User: A histidine lies on a strand among hydrophobic side chains in this site on the EIIA 2 protein of the Solobacterium phosphoenolpyruvate-dependent sugar phosphotransferase system.

The target is: MDEQYRYRRKETKMFAKELTIFTDKVYHDKYEAIEDIAHLPNEFVNNSDEYAKAVIARENVIATYIGYGIAIPHAISAAVNQAFVIYVKFLNGCPWANEDGEDRVDHMMMIGVPADKGSTQHLKILAELSKNLMHEDFREKFLNTKSPEESYELLKSIEKEMEA

The starting minibinder, 72 residues long, is: SEEEKKRKTQELINLGEEYFNAIAEYLRIKTRMEKAGSGTPEQLKRARELMAKIDRLGEIDYEEEYEKILAL

How do substitutions in the binder affect it?

Reply: All the structures and binding effects here come from computation, not experiment. Each mutant is built on and compared with the running best, initially the starting design.

User: What does E17A/R32V do?

Reply: Predicted affinity is much lower. On binder helix 1, E17 loses its salt bridge to target R58 and hydrogen bonds to target H74 and H122, while R32 loses its salt bridge to target D100. Either loss could matter.

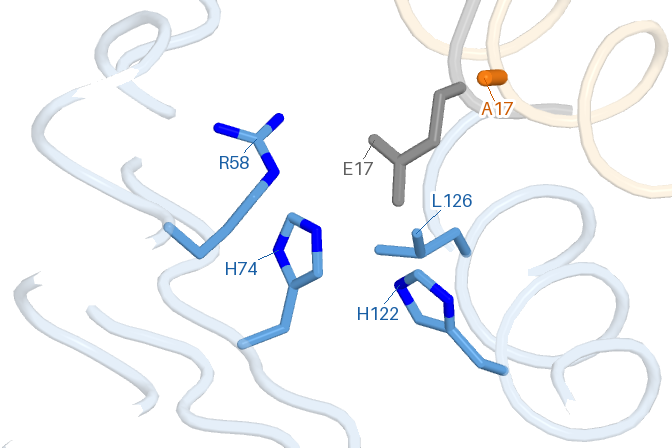
E17A beside target R58, H74 and H122, with the old side chain gray, the new one orange and target residues blue. Only one of the repeated predictions is pictured each time, with dashes for its possible hydrogen bonds; only those that persist from model to model count as bonds in the text.

User: And F20W?

Reply: It is a poorer predicted binder. F20, on helix 1, nestles among target T64, I66, I72, H74 and L126. Tryptophan adds a hydrogen bond to target S130 but loses I72, so the larger ring may fit less well.

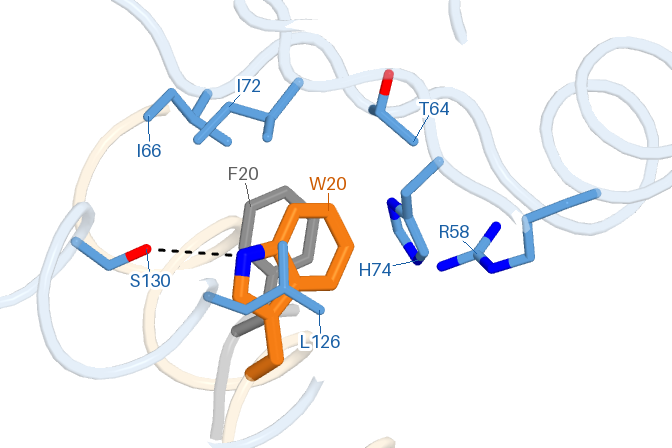
F20W among target I66, I72, H74 and S130.

User: What about F20V/Y62K?

Reply: Predicted affinity is lower. Valine reaches only target I72 and L126, lysine on helix 3 gives up tyrosine's contact with target L123, and the binder shifts. Both substitutions remove aromatic packing, so neither can be singled out.

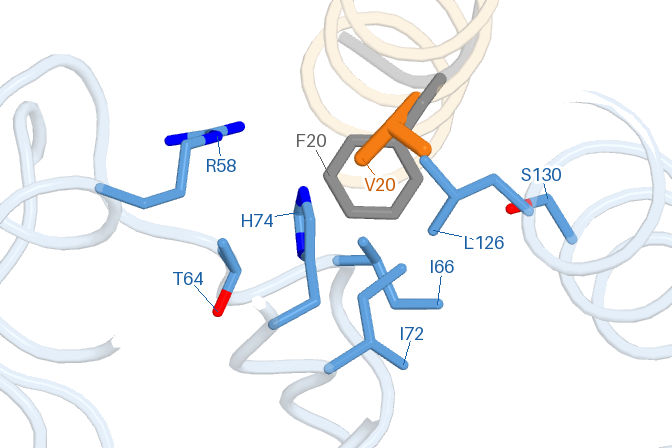
F20V with target I72, H74 and L126.

User: How does G16Q/M51K fare?

Reply: Predicted affinity is higher, making this the running best. G16 on helix 1 only grazes target L123, whereas glutamine lies against target T120 and hydrogen-bonds to its backbone. On helix 2, M51K loses contact with target M134. The glutamine plausibly supplies the gain, though the pair leaves that unproven.

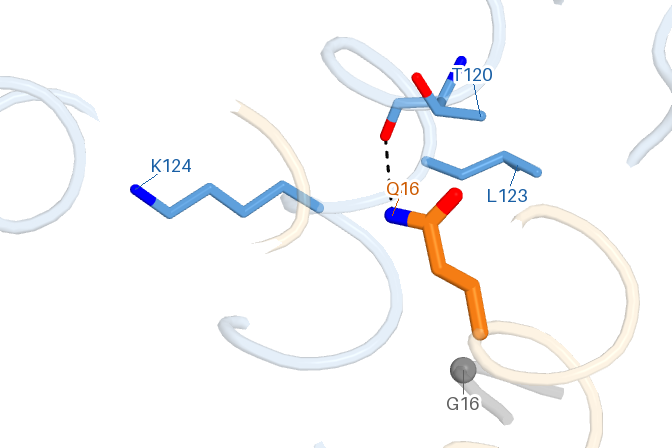
G16Q near target T120, L123 and K124.

User: What happens with A24L?

Reply: This mutant is a far poorer predicted binder. Leucine on helix 1 touches target I66 as alanine does, but binder Q16 loses its hydrogen bond and binder E17 its salt bridge. The extra bulk may unseat the helix.

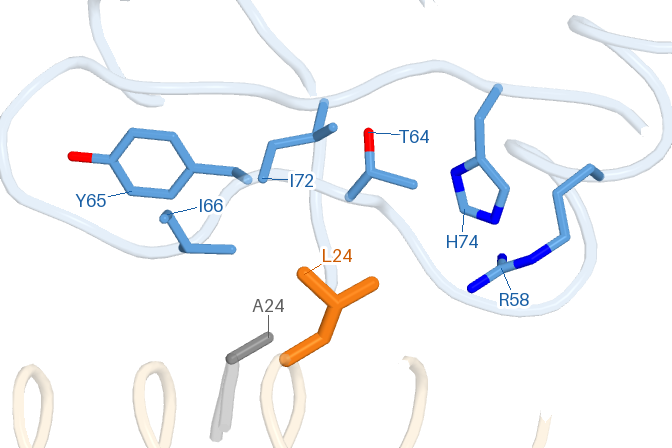
A24L beside target T64, Y65 and I66.

User: And F20L?

Reply: Predicted affinity is much lower. Leucine retains target I72 and L126 but misses T64, I66 and H74, suggesting that hydrophobicity alone cannot replace the broad, flat ring.

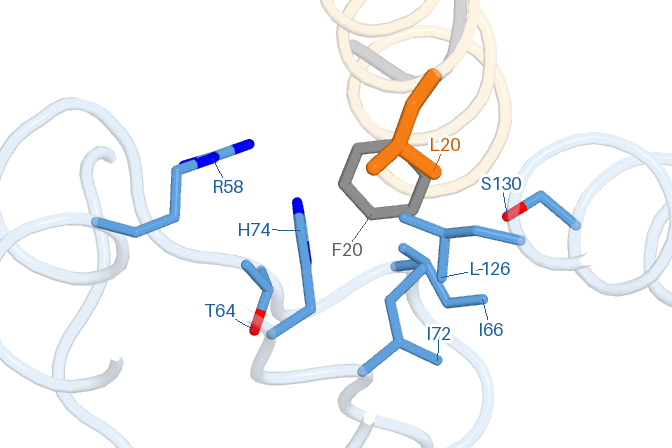
F20L among target T64, I66, I72, H74 and L126.

User: What does A24M/K30Y give?

Reply: A much poorer predicted binder. Methionine adds target T64 to the I66 contact, yet binder I13 and E17 lose packing. Further along helix 1, K30 merely brushes target Y68, and tyrosine finds no lasting partner. Crowding at binder position 24 would fit both this result and A24L.

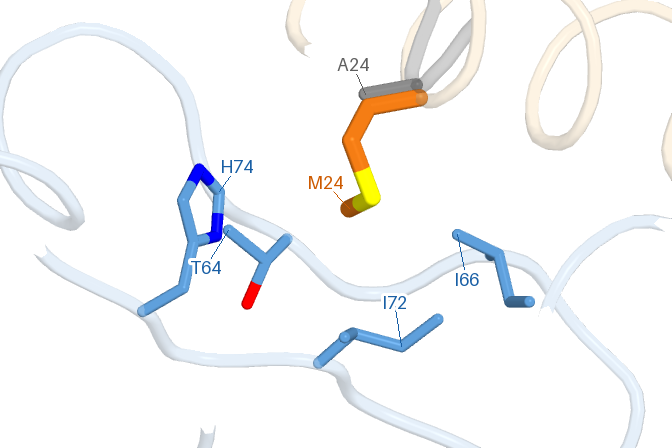
A24M near target T64 and I66, with the old binder overlaid on the new pose.

User: How about L27F/E67R?

Reply: Predicted affinity is far lower. L27 on helix 1 spans target I66, Y68 and M134, while phenylalanine keeps only M134. E67R on helix 3 loses just a glancing contact with target Q121, so a poorly fitting ring is the likelier cause, though it is not isolated.

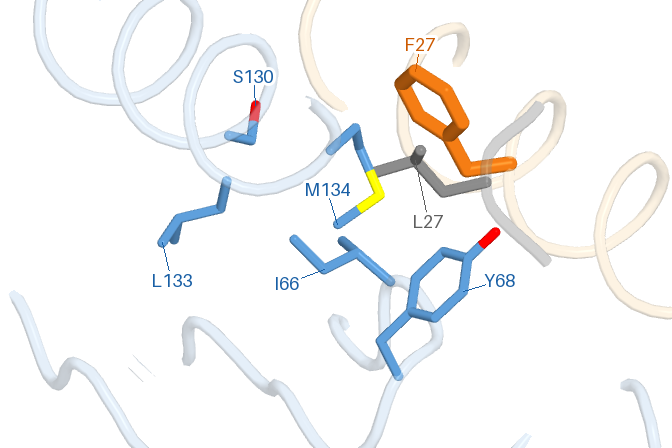
L27F with target I66, Y68 and M134.

User: And L12Y/F20I?

Reply: This too is a much poorer predicted binder. On helix 1, tyrosine only skims target T120, where leucine rests against it. Isoleucine meets target L126 and A127, abandoning the rest of the phenylalanine's pocket.

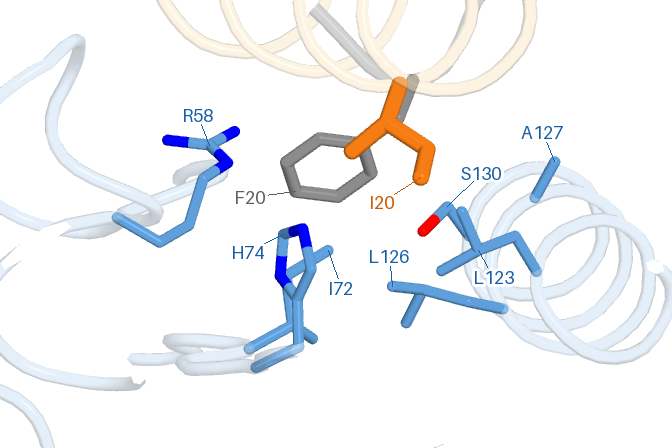
F20I near target H74, L126 and A127.

User: What comes of K6E/E63D?

Reply: It is a better predicted binder, and both substitutions carry forward. In the preceding running best, E63 on helix 3 only grazes target Q121; the shorter aspartate forms a salt bridge with target K124. That pairing may explain the gain. Binder position 6 has no stable contact either way, though its charge reversal could contribute.

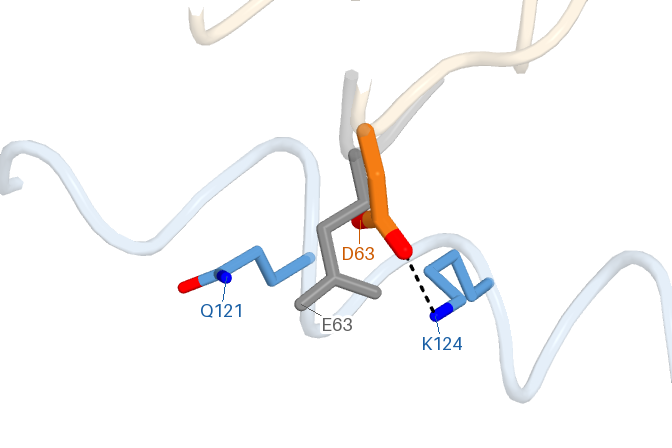
E63D beside target Q121 and K124.

User: What about T31H?

Reply: Predicted affinity is higher, and this becomes the running best. Threonine on helix 1 hardly reaches target G67 and Y68. Histidine, longer and still polar, leans against Y68 and hydrogen-bonds to its backbone, probably securing that loop. Binder L27 also gains target L133.

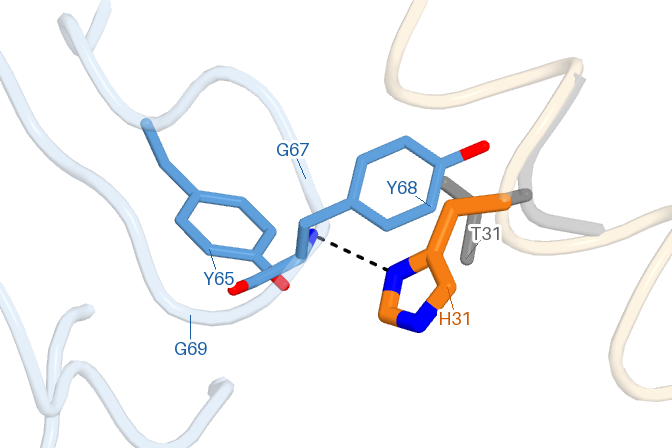
T31H alongside target G67, Y68 and G69.

User: How does F20N/E34P do?

Reply: Its predicted affinity is much lower. Small, polar asparagine touches only target L126 and A127 in place of the ring's wider pocket. Proline removes binder E34's hydrogen bond and packing with target Y68, and may also distort helix 1.

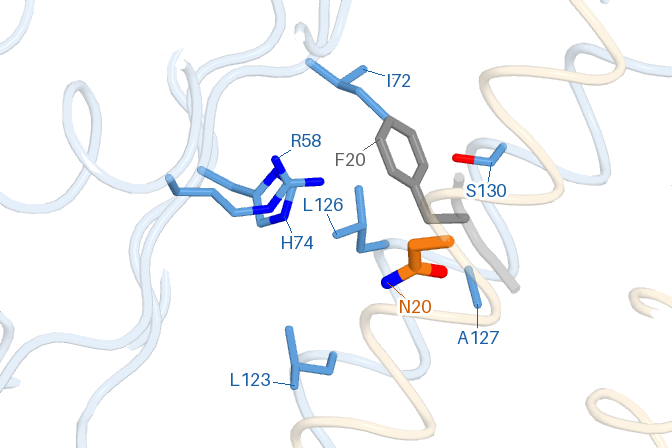
F20N with target H74, L126 and A127.

User: And F20L on the current running best?

Reply: It is again a far poorer predicted binder. Leucine keeps only target I72 and L126, and binder L12, I13 and Q16 lose interactions with target T120. The intervening gains apparently cannot compensate for the missing ring.

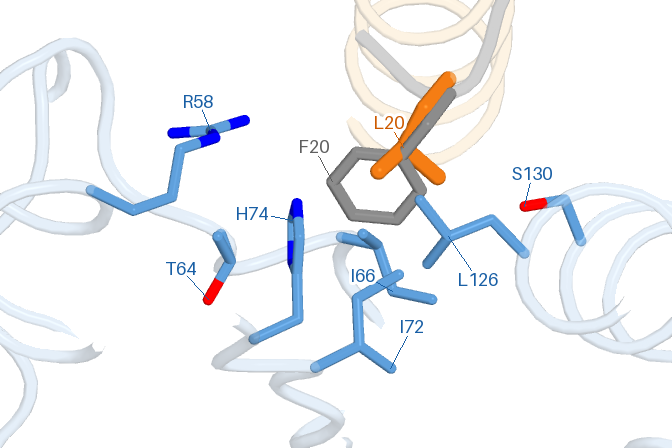
F20L beside target I66, I72, H74 and L126.

User: What does Q16R/H31F do?

Reply: Predicted affinity is lower. Arginine trades the hydrogen bond with target T120 for others to the backbone of target P114, A115 and K117. Phenylalanine touches more of the target, including L133 and M134, but cannot make histidine's hydrogen bond to Y68. The binder shifts, and its E17 loses packing with target R58. With gains and losses mixed, the contacts do not settle the cause.

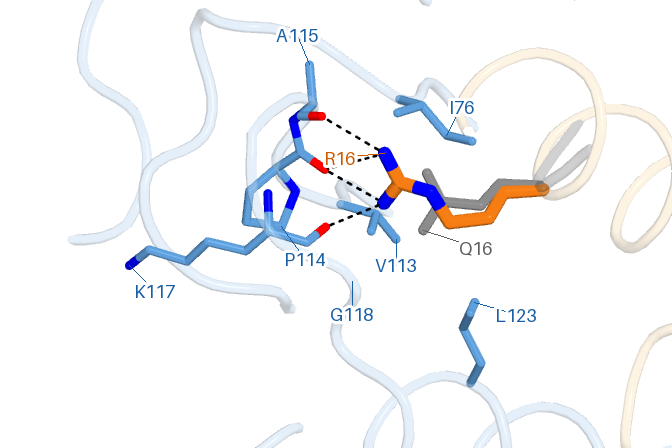
Q16R near target P114, A115 and K117, with the old binder overlaid on the new pose.

User: How about Q16M?

Reply: Predicted affinity is about the same, so the running best keeps glutamine. Methionine lacks the hydrogen bond but still lies against target T120 and L123, and adds K124. Packing seems able to stand in for that bond.

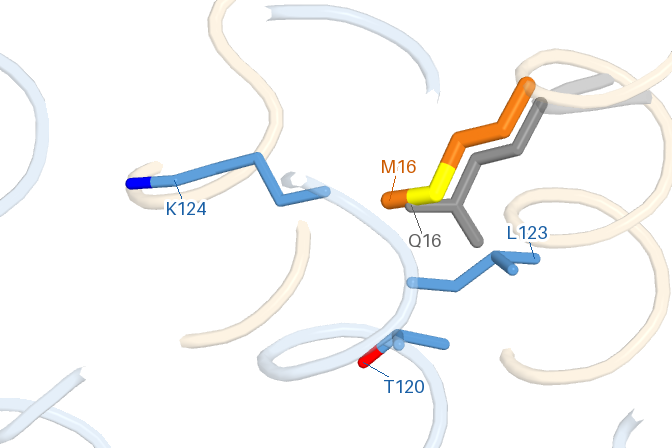
Q16M with target T120, L123 and K124.

User: And F20E/E34K?

Reply: The mutant is a far poorer predicted binder. It cannot be placed reliably on the target, so its contacts are unknown. Burying a charge in the ring's largely hydrophobic pocket is probably costly, and lysine may disrupt binder E34's interaction with target Y68.

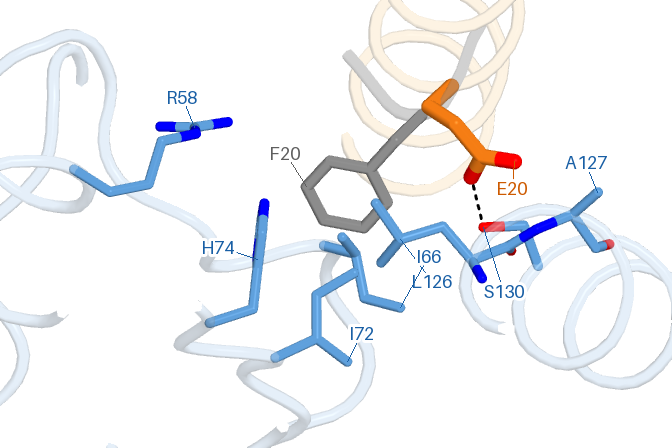
F20E with target I66, I72, H74 and L126.

User: Which design is best overall?

Reply: The one carrying K6E/G16Q/T31H/M51K/E63D, which has a confidently modelled interface and much higher predicted affinity than the start.

Its sequence is: SEEEKERKTQELINLQEEYFNAIAEYLRIKHRMEKAGSGTPEQLKRARELKAKIDRLGEIDYDEEYEKILAL

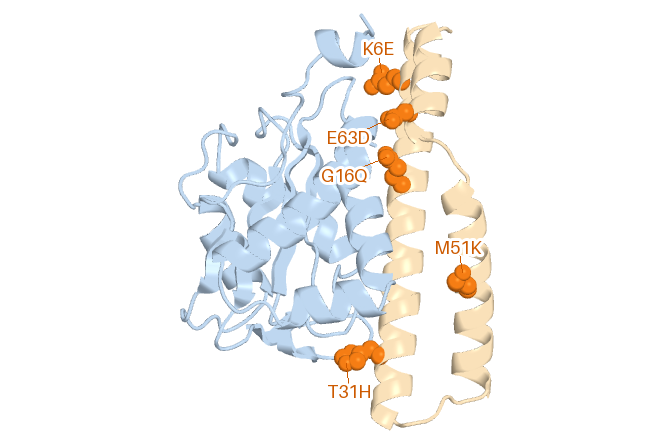
The whole final complex, with the target pale blue, the binder pale orange and side chains that differ from the start as orange spheres.

User: What does this target want from a binder?

Reply: The predictions favor a helix with a closely fitted hydrophobic face: phenylalanine at binder position 20 against target H74 and its neighbors, a small alanine at 24 against target I66, and leucine at 27 between target I66, Y68 and M134.

Around that core, they favor histidine at binder position 31 to reach the target's Y68 backbone, and accept either glutamine or methionine at 16 against target T120. Binder E17, R32 and D63 pair with target R58, D100 and K124, and binder E34 hydrogen-bonds to target Y68. These look worth keeping, although the evidence for them, as for binder L27, comes from paired substitutions.

In the binder, the predictions argue against aliphatic, polar or larger replacements for F20, extra bulk at 24, and probably a ring at 27. A new local contact tends not to pay when it displaces the interactions along the rest of the helix.